# Designing an antibody Fv against a DUF192 domain-containing protein

## The starting design

The starting design was a 230-residue antibody Fv, modelled against a mostly loop-lined surface of a DUF192 domain-containing protein from Enterobacterales. All structures and binding effects described here came from computation, and none was measured.

Target sequence: MKKTLLSLTLLATTCQASAQPCTVIFENGQLITLPAAVTQADQVKGLSGDNHNTGLILAWNTAEPRAVWMKNTPNPLTAAFISANGVIQSVQDMQPNSDTAHSSLHPTIAIIEMRTEKFKQFKLSKGDKVISSQCFPLK

Starting design: VH: QVHLQQSGAELMKPGASVKISCKATGYKLADHLMEWVKQRPGHGLEWLGEILPALGYTHYNEKFKGKATFTTDTSSNTAYMQLSSLTSEDSAVYYCSRIDGSTGTDYWGQGTSVTVSS VL: DIVMTQATPSIPVTPGESVSISCRSNKSLEDSDGDIYLYWFLQRPGQSPRLLIFRNSNRASGVPDRFSGSGSGTAFTLRISRVEAADVGIYFCLQDLNFTETFGAGTKLELK

Predicted structure:
Amino acid sequence: MKKTLLSLTLLATTCQASAQPCTVIFENGQLITLPAAVTQADQVKGLSGDNHNTGLILAWNTAEPRAVWMKNTPNPLTAAFISANGVIQSVQDMQPNSDTAHSSLHPTIAIIEMRTEKFKQFKLSKGDKVISSQCFPLK
Amino acid sequence: QVHLQQSGAELMKPGASVKISCKATGYKLADHLMEWVKQRPGHGLEWLGEILPALGYTHYNEKFKGKATFTTDTSSNTAYMQLSSLTSEDSAVYYCSRIDGSTGTDYWGQGTSVTVSS
Amino acid sequence: DIVMTQATPSIPVTPGESVSISCRSNKSLEDSDGDIYLYWFLQRPGQSPRLLIFRNSNRASGVPDRFSGSGSGTAFTLRISRVEAADVGIYFCLQDLNFTETFGAGTKLELK
């Protein structure tokens, strides 16, 4: 009886878990693991209203023009825009709570968002290349 | 200088449709969130919804889904709101606005009066 | 759905008085870090609305320091010290926690 109740509690907890984690590996050896946002609803929400998360990966199956915003997002974030071949096409610093869109320069398959100070620790810049990803395809 | 210029007053018959314009100057409309607001006499302000073209984002107040439709023309830097199947309850002043919650800066159009006569 | 209530529809004032305008929500407007998505607007007679207070307690550009916003959770107050004749109009609160925005019904400030 107690084992059955504990199992049901664990199943309920896993049903309420955050977005599936995604590990991205760069050619320079850096490894980033963050929750993935793969639905439009999760992508629009981003990190708004939840300042405890250190980052998010917005991911798609196809490269298209993309944008992100900072509505109700009180911490400075940096967005790395990733092309279908895995190359970081641009890195953009984003101001808290701005209503301004930050747009890709080229078709984009994924966007890595994180706290600006945290992003600096990975020493990533335009031209760096993703060689492996769990949540978006690479060409 | 940022400015939002709305189209002029409209006198409409029930069942018709009307399209209100909001021309932005001083900034690129496609890159910023725009709000639409309704004000009937004695009813205060009602939020109709918002659009950000660069995100492909449009969100309507549930009450006005199917009534209001937001579009933009980035080449003319102009936003539009269309009201369909007009009734007397659609008689109001309609505003476009841009409100930046980061800087506390807001811009409002002068309002467009729509009157639906029976 | 978040419902905003301004229980007092009208407040008569004499210039020089201080006044408080209340706004309540049926759900907390705070995020997990304590940021509050509550806004105050003034609409003067014959004019478009104008932002006074953004994110609960921050004055918009050009708003005098005699206007202040405060509150937490579900209860919020706009305080106007030393009311002037130019302060007459309708005061609206607005919430924007979940991208579905809701105005209060408004509180009219009018001279006695």

Numbering runs sequentially along each chain, not by an antibody scheme. Binder residues are marked VH or VL, and unmarked residues belong to the target.

The Fv sat over W69 and K71. VH L33, VH L52, VH L55, VH Y57 and VL F99 surrounded the tryptophan, while VH E50, VL D96 and VL E101 formed salt bridges with the lysine. CDR-H1 and CDR-H3 followed the target loop from N97 to A101, largely through backbone hydrogen bonds. CDR-L1 reached G49, N51, N72 and P74.

## Round 1: VH L55M/VL D33S

Grafting VH L55M/VL D33S onto the starting design improved its predicted grip on the target. In CDR-H2, the methionine kept the leucine's contacts with A67, V68 and W69 but gave up A101. In CDR-L1, the serine left the aspartate's hydrogen bond with N51 and settled against P74, from which VL D35 withdrew.

These contacts did not readily explain the gain. A flexible methionine may have fitted the hydrophobic patch better, or shedding a negative charge may have helped near D50. Both changes were carried forward.

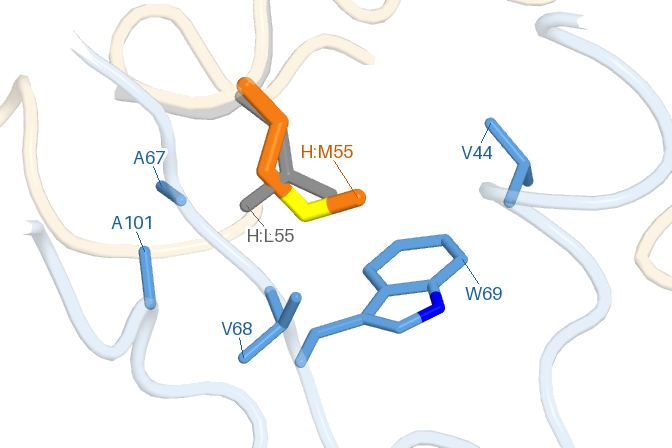
VH L55M beside target V44, A67, V68, W69 and A101, with the old side chain gray, the new one orange and target residues blue. The close-ups each come from a single predicted structure, whose polar contacts are dashed; only those that persist from model to model count as bonds in the text.

## Round 2: VH L33V/Y57F

With VH L33V/Y57F engineered into this binder, the target was predicted to find it a much looser partner. VH L33 had touched W69 and K71 and shared a backbone hydrogen bond with D99, while VH Y57 had rested against V44 and W69.

The variant could not be placed reliably on the target, so its contacts were unknown. Shortening the leucine and removing the tyrosine's hydroxyl both altered the surroundings of W69, and either could have been responsible. The pair was dropped.

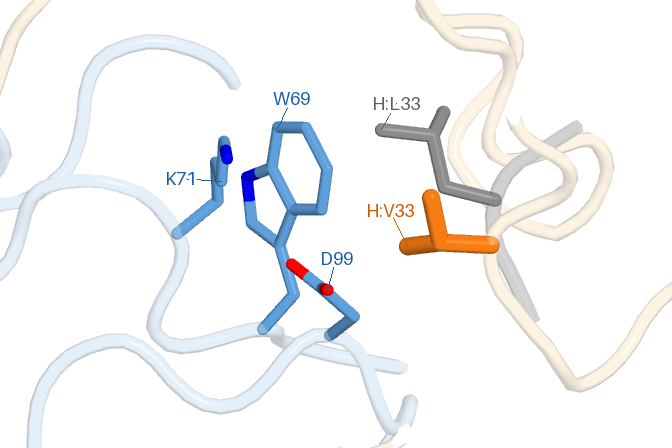
VH L33V with target W69, K71 and D99.

## Round 3: VH G56R

VH G56R yielded a binder predicted to grip the target more firmly than the best design so far. The CDR-H2 glycine had only grazed Q40. The arginine hydrogen-bonded to Q40 through its own backbone, while its side chain formed a salt bridge with E64 and a hydrogen bond to the backbone of P65.

This also placed a positive charge near R66, but the new polar contacts apparently outweighed any repulsion. The gain belonged to this single change, which was kept.

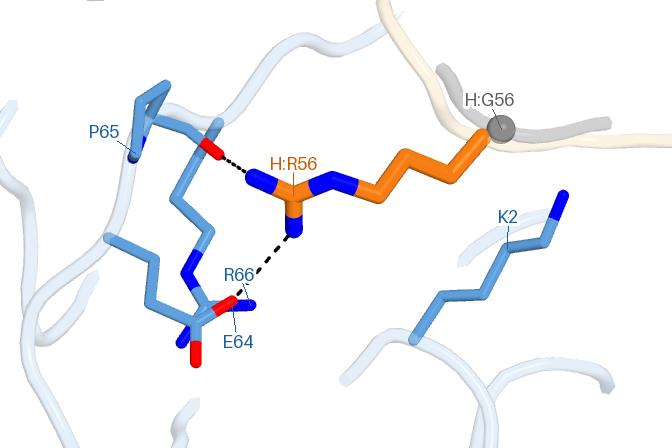
VH G56R with target K2, E64, P65 and R66.

## Round 4: VH Y57I

Predicted engagement of the target by the VH Y57I variant waned sharply. The isoleucine still touched V44 and W69, as the tyrosine had, but the salt bridge between VH E50 and K71 disappeared.

Hydrophobic contact alone was evidently not enough. The tyrosine's flat ring and hydroxyl may have fitted this surface in a way that also supported the nearby charge pair. The tyrosine stayed.

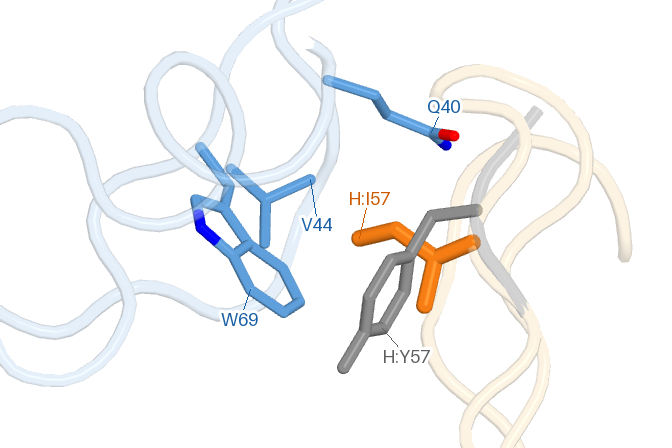
VH Y57I with target Q40, V44 and W69.

## Round 5: VH D100I/S102G

According to the prediction, VH D100I/S102G made the binder far worse at holding the target. The isoleucine in CDR-H3 kept contact with D99 and removed a close pairing of negative charges, ordinarily a benefit.

However, VH S102 had lain against N97 and S98 with a backbone hydrogen bond to N97, and the glycine merely brushed N97. VL R55 lost N97 too. A more flexible CDR-H3 may have slipped from the target loop, though the isoleucine could have contributed. Neither change was kept.

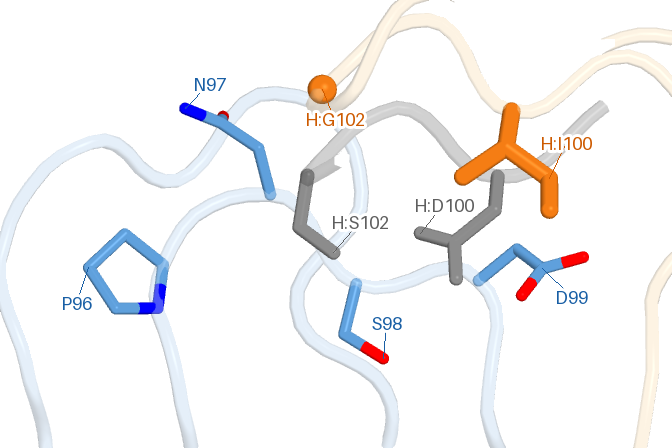
VH S102G and VH D100I with target P96, N97, S98 and D99.

## Round 6: VH H32N/D100H

Adding VH H32N/D100H to the best design so far loosened its modelled grip. VH H32 had hydrogen-bonded to D99 and rested against T100, whereas the asparagine offered only a hydrogen bond to T100. The new VH H100 hardly reached D99.

VH R98 gained a hydrogen bond to T100, but VH L33 lost K71 and VH S102 lost its backbone bond to N97. Relieving the charge repulsion again failed to deliver a net gain, and the pair was discarded.

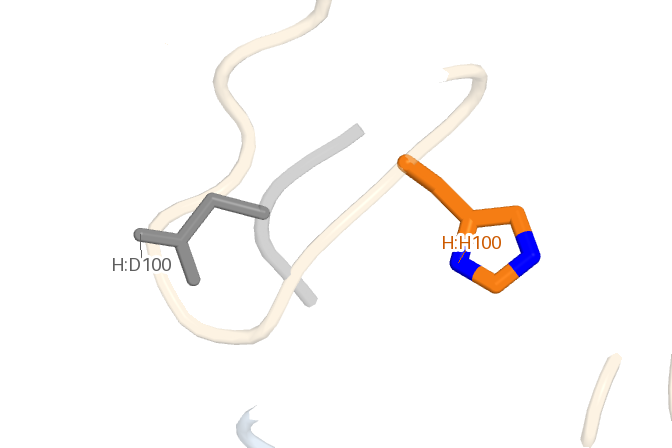
VH D100H, with the old binder laid onto the new pose and no target residue near enough to be drawn.

## Round 7: VL D35S/L97R

Once VL D35S/L97R was built in, the target was expected to find the binder a tighter partner. The CDR-L3 leucine had made only glancing contact with N72. The arginine formed a salt bridge with D50 and bonded to N72 through its backbone. VL position 35 remained at the fringe of P74.

Nearby, VL S32 gained hydrogen bonds with D50 and H52, while VL S33 lost a contact with N51. Adding a positive charge and removing a negative one probably suited the acidic D50, although the effects could not be separated. Both changes were carried forward.

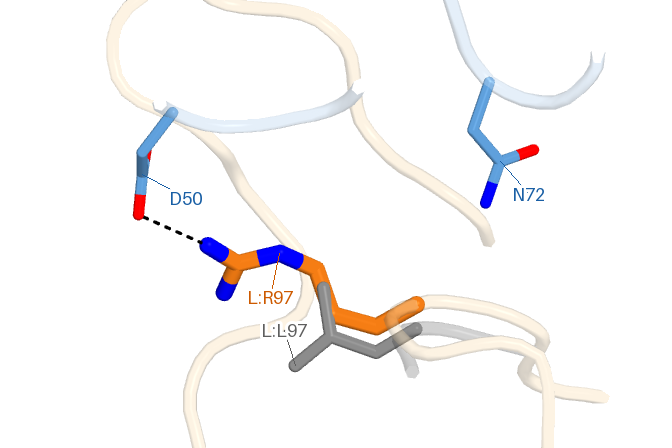
VL L97R with target D50 and N72.

## Round 8: VH H32N/VL S35V

VH H32N/VL S35V gave a binder computed to grip less firmly than the best design so far. The asparagine preserved the hydrogen bond to T100 but not the histidine ring's packing against it. The valine, like the serine, scarcely met P74.

VL S32 and VL S33 lost contacts with H52. As in round 6, the backbone bond from VH S102 to N97 vanished, suggesting that the histidine helped seat this loop, though VH H32N was never tried alone. The variant was set aside.

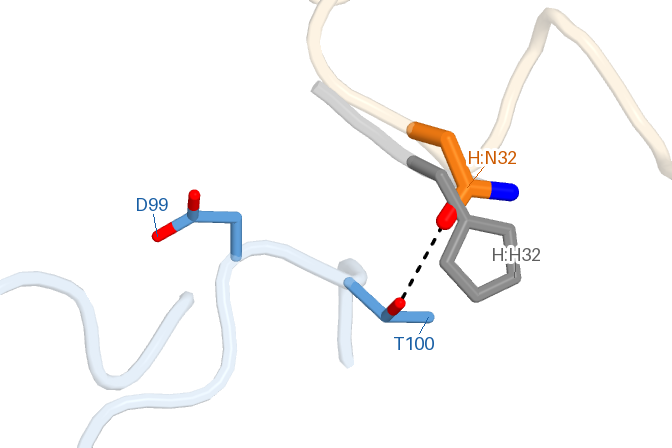
VH H32N with target D99 and T100.

## Round 9: VH S102T/VL Y37H

Modelled engagement by the VH S102T/VL Y37H variant fell steeply. The threonine stayed against N97 and S98 but lacked the backbone bond to N97. VL Y37 had lain against N72 and hydrogen-bonded to its backbone, while the shorter histidine only skimmed N72 and N97.

VH H32 and VH R56 also lost hydrogen bonds, to T100 and P65 respectively, and VL D31 moved from G49 to P74. Such scattered effects suggested a shift of the whole interface. Both changes were rejected.

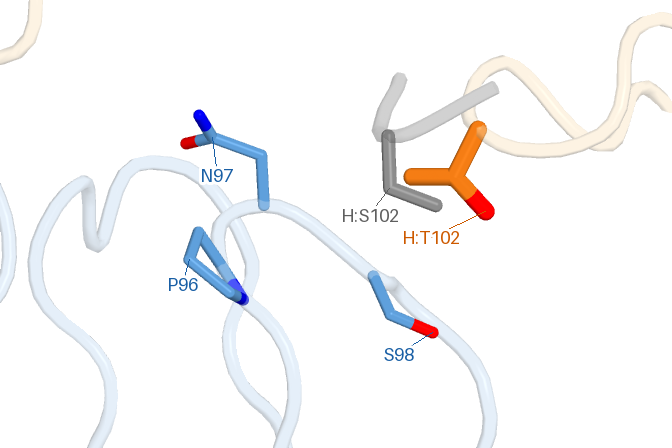
VH S102T with target P96, N97 and S98.

## Round 10: VH L33F/R56K

The prediction had VH L33F/R56K making the binder much worse at holding the target. The phenylalanine still touched W69 and K71 but lost D99, including the backbone bond, and VL F99 came off W69. The larger ring may have crowded this site.

The lysine kept the positive charge but, lacking arginine's broad hydrogen-bonding group, engaged neither E64 nor P65 and only grazed Q40. New contacts from VH E35 to K71 and VH D100 to D99 did not compensate, and the pair was dropped.

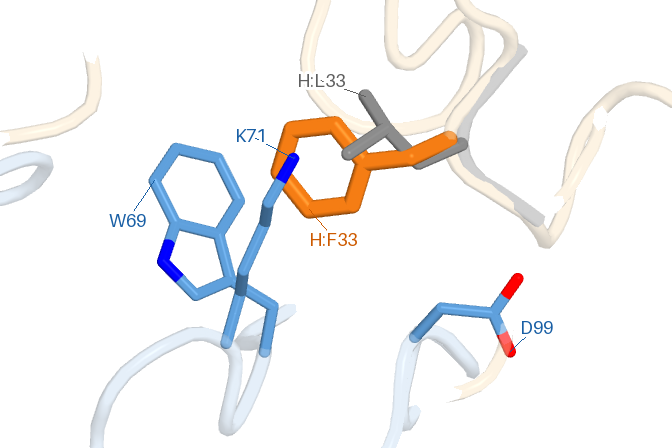
VH L33F with target W69, K71 and D99.

## Round 11: VH M55A

Introducing VH M55A greatly loosened the predicted grip. The methionine had covered A67, V68 and W69, while the alanine made only faint contact with A67. Its neighbor VH R56 lost the backbone bond to Q40.

This isolated change suggested that the patch needed a sizeable hydrophobic side chain, as leucine and methionine had both supplied. The methionine was retained.

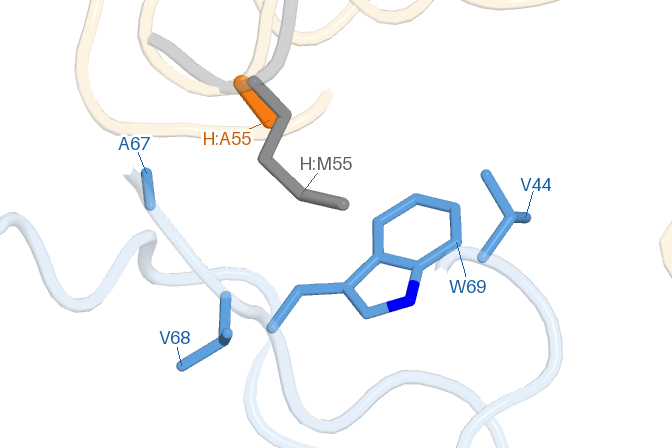
VH M55A with target V44, A67, V68 and W69.

## Round 12: VH L52I/VL S33D

With VH L52I/VL S33D in place, the target was predicted to find the binder a far looser partner. The isoleucine touched W69 and A101 just as the leucine had. The restored aspartate kept P74 but lost the serine's contacts with H52.

VL S32 exchanged its bonds to D50 for one to the G49 backbone, and VH R56 lost P65, while VH H32 and VH D100 gained contacts with D99. Repulsion between the aspartate and D50 was a plausible cause, but isoleucine's different branching could also have mattered. Neither change was kept.

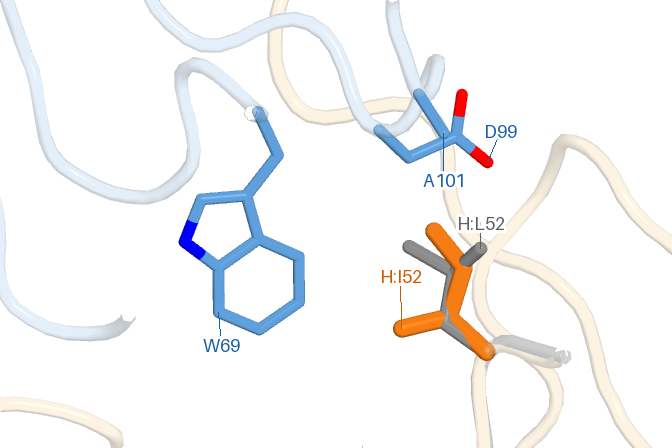
VH L52I with target W69, D99 and A101.

## Round 13: VH R56H/Y57W

VH R56H/Y57W produced a binder expected to grip less firmly than the best design so far. The histidine kept the backbone bond to Q40 but, being shorter and mostly uncharged, lost E64 and P65. The tryptophan maintained contact with V44 and W69.

Losing the arginine's interactions was the likelier cause, though a cost from the bulkier ring could not be excluded. The pair was discarded.

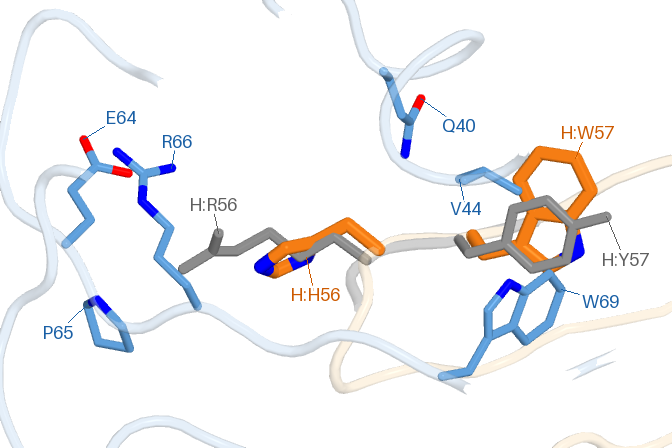
VH R56H and VH Y57W with target Q40, V44, E64, P65, R66 and W69.

## Round 14: VH S102E/VL L29I

Predicted engagement by the VH S102E/VL L29I variant persisted essentially unchanged. Unlike glycine and threonine earlier, the glutamate preserved the backbone bond to N97 along with the packing against N97 and S98. Neither residue at VL position 29 touched the target consistently.

VL S33 regained N51, and VL S32 lost its bonds to D50 and H52 at no evident net cost, so those bonds may have been dispensable. The changes were not adopted.

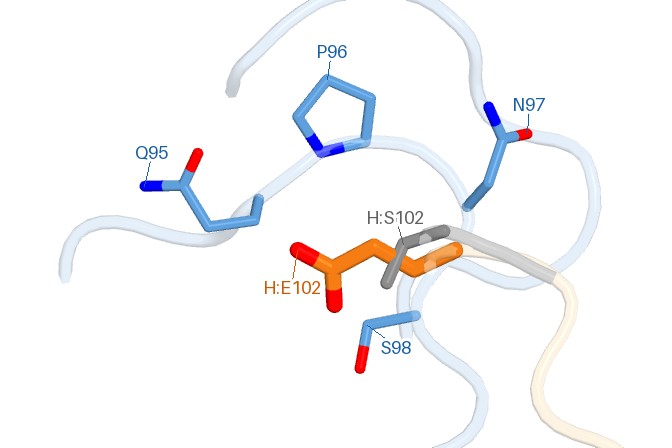
VH S102E with target Q95, P96, N97 and S98.

## The resulting design

The best design overall came from round 7 and carried VH L55M/G56R and VL D33S/D35S/L97R. It was predicted to bind far better than the starting design, with a confidently modelled interface.

Final design: VH: QVHLQQSGAELMKPGASVKISCKATGYKLADHLMEWVKQRPGHGLEWLGEILPAMRYTHYNEKFKGKATFTTDTSSNTAYMQLSSLTSEDSAVYYCSRIDGSTGTDYWGQGTSVTVSS VL: DIVMTQATPSIPVTPGESVSISCRSNKSLEDSSGSIYLYWFLQRPGQSPRLLIFRNSNRASGVPDRFSGSGSGTAFTLRISRVEAADVGIYFCLQDRNFTETFGAGTKLELK

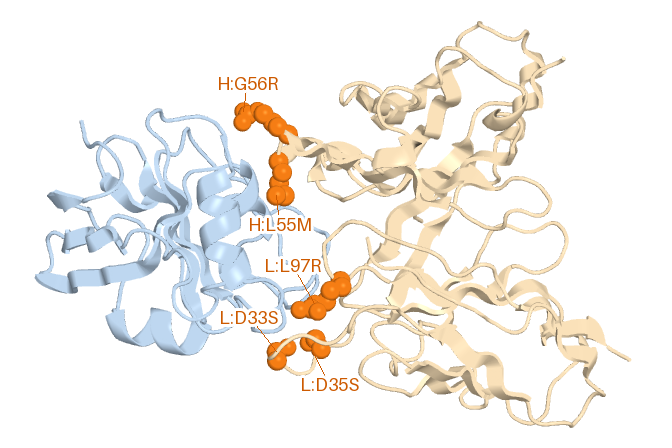
The whole final complex, with the target pale blue, the binder pale orange and side chains that differ from the start as orange spheres.

## What this target wants from a binder

The predictions favored a closely fitted hydrophobic surround for W69: leucines at VH 33 and VH 52, methionine at VH 55, tyrosine at VH 57 and phenylalanine at VL 99. K71 was met by acidic VH E50, VL D96 and VL E101, although these and VL F99 were never varied.

At the edges, the predictions favored arginine at VH 56 for E64 and P65. They also favored arginine at VL 97 for D50, together with serines replacing the aspartates at VL 33 and VL 35. The best design kept VH H32 against T100, VL Y37 against N72, and a residue at VH 102 that preserved the backbone bond to N97.

The clearest changes to avoid, each tested alone, were alanine at VH 55 and isoleucine at VH 57. Paired changes also argued against resizing VH L33, replacing VH R56 with lysine or histidine, and returning an acid to VL 33. Every variant that lost the backbone bond to N97 was predicted to bind less well, including those that relieved the repulsion between VH D100 and D99.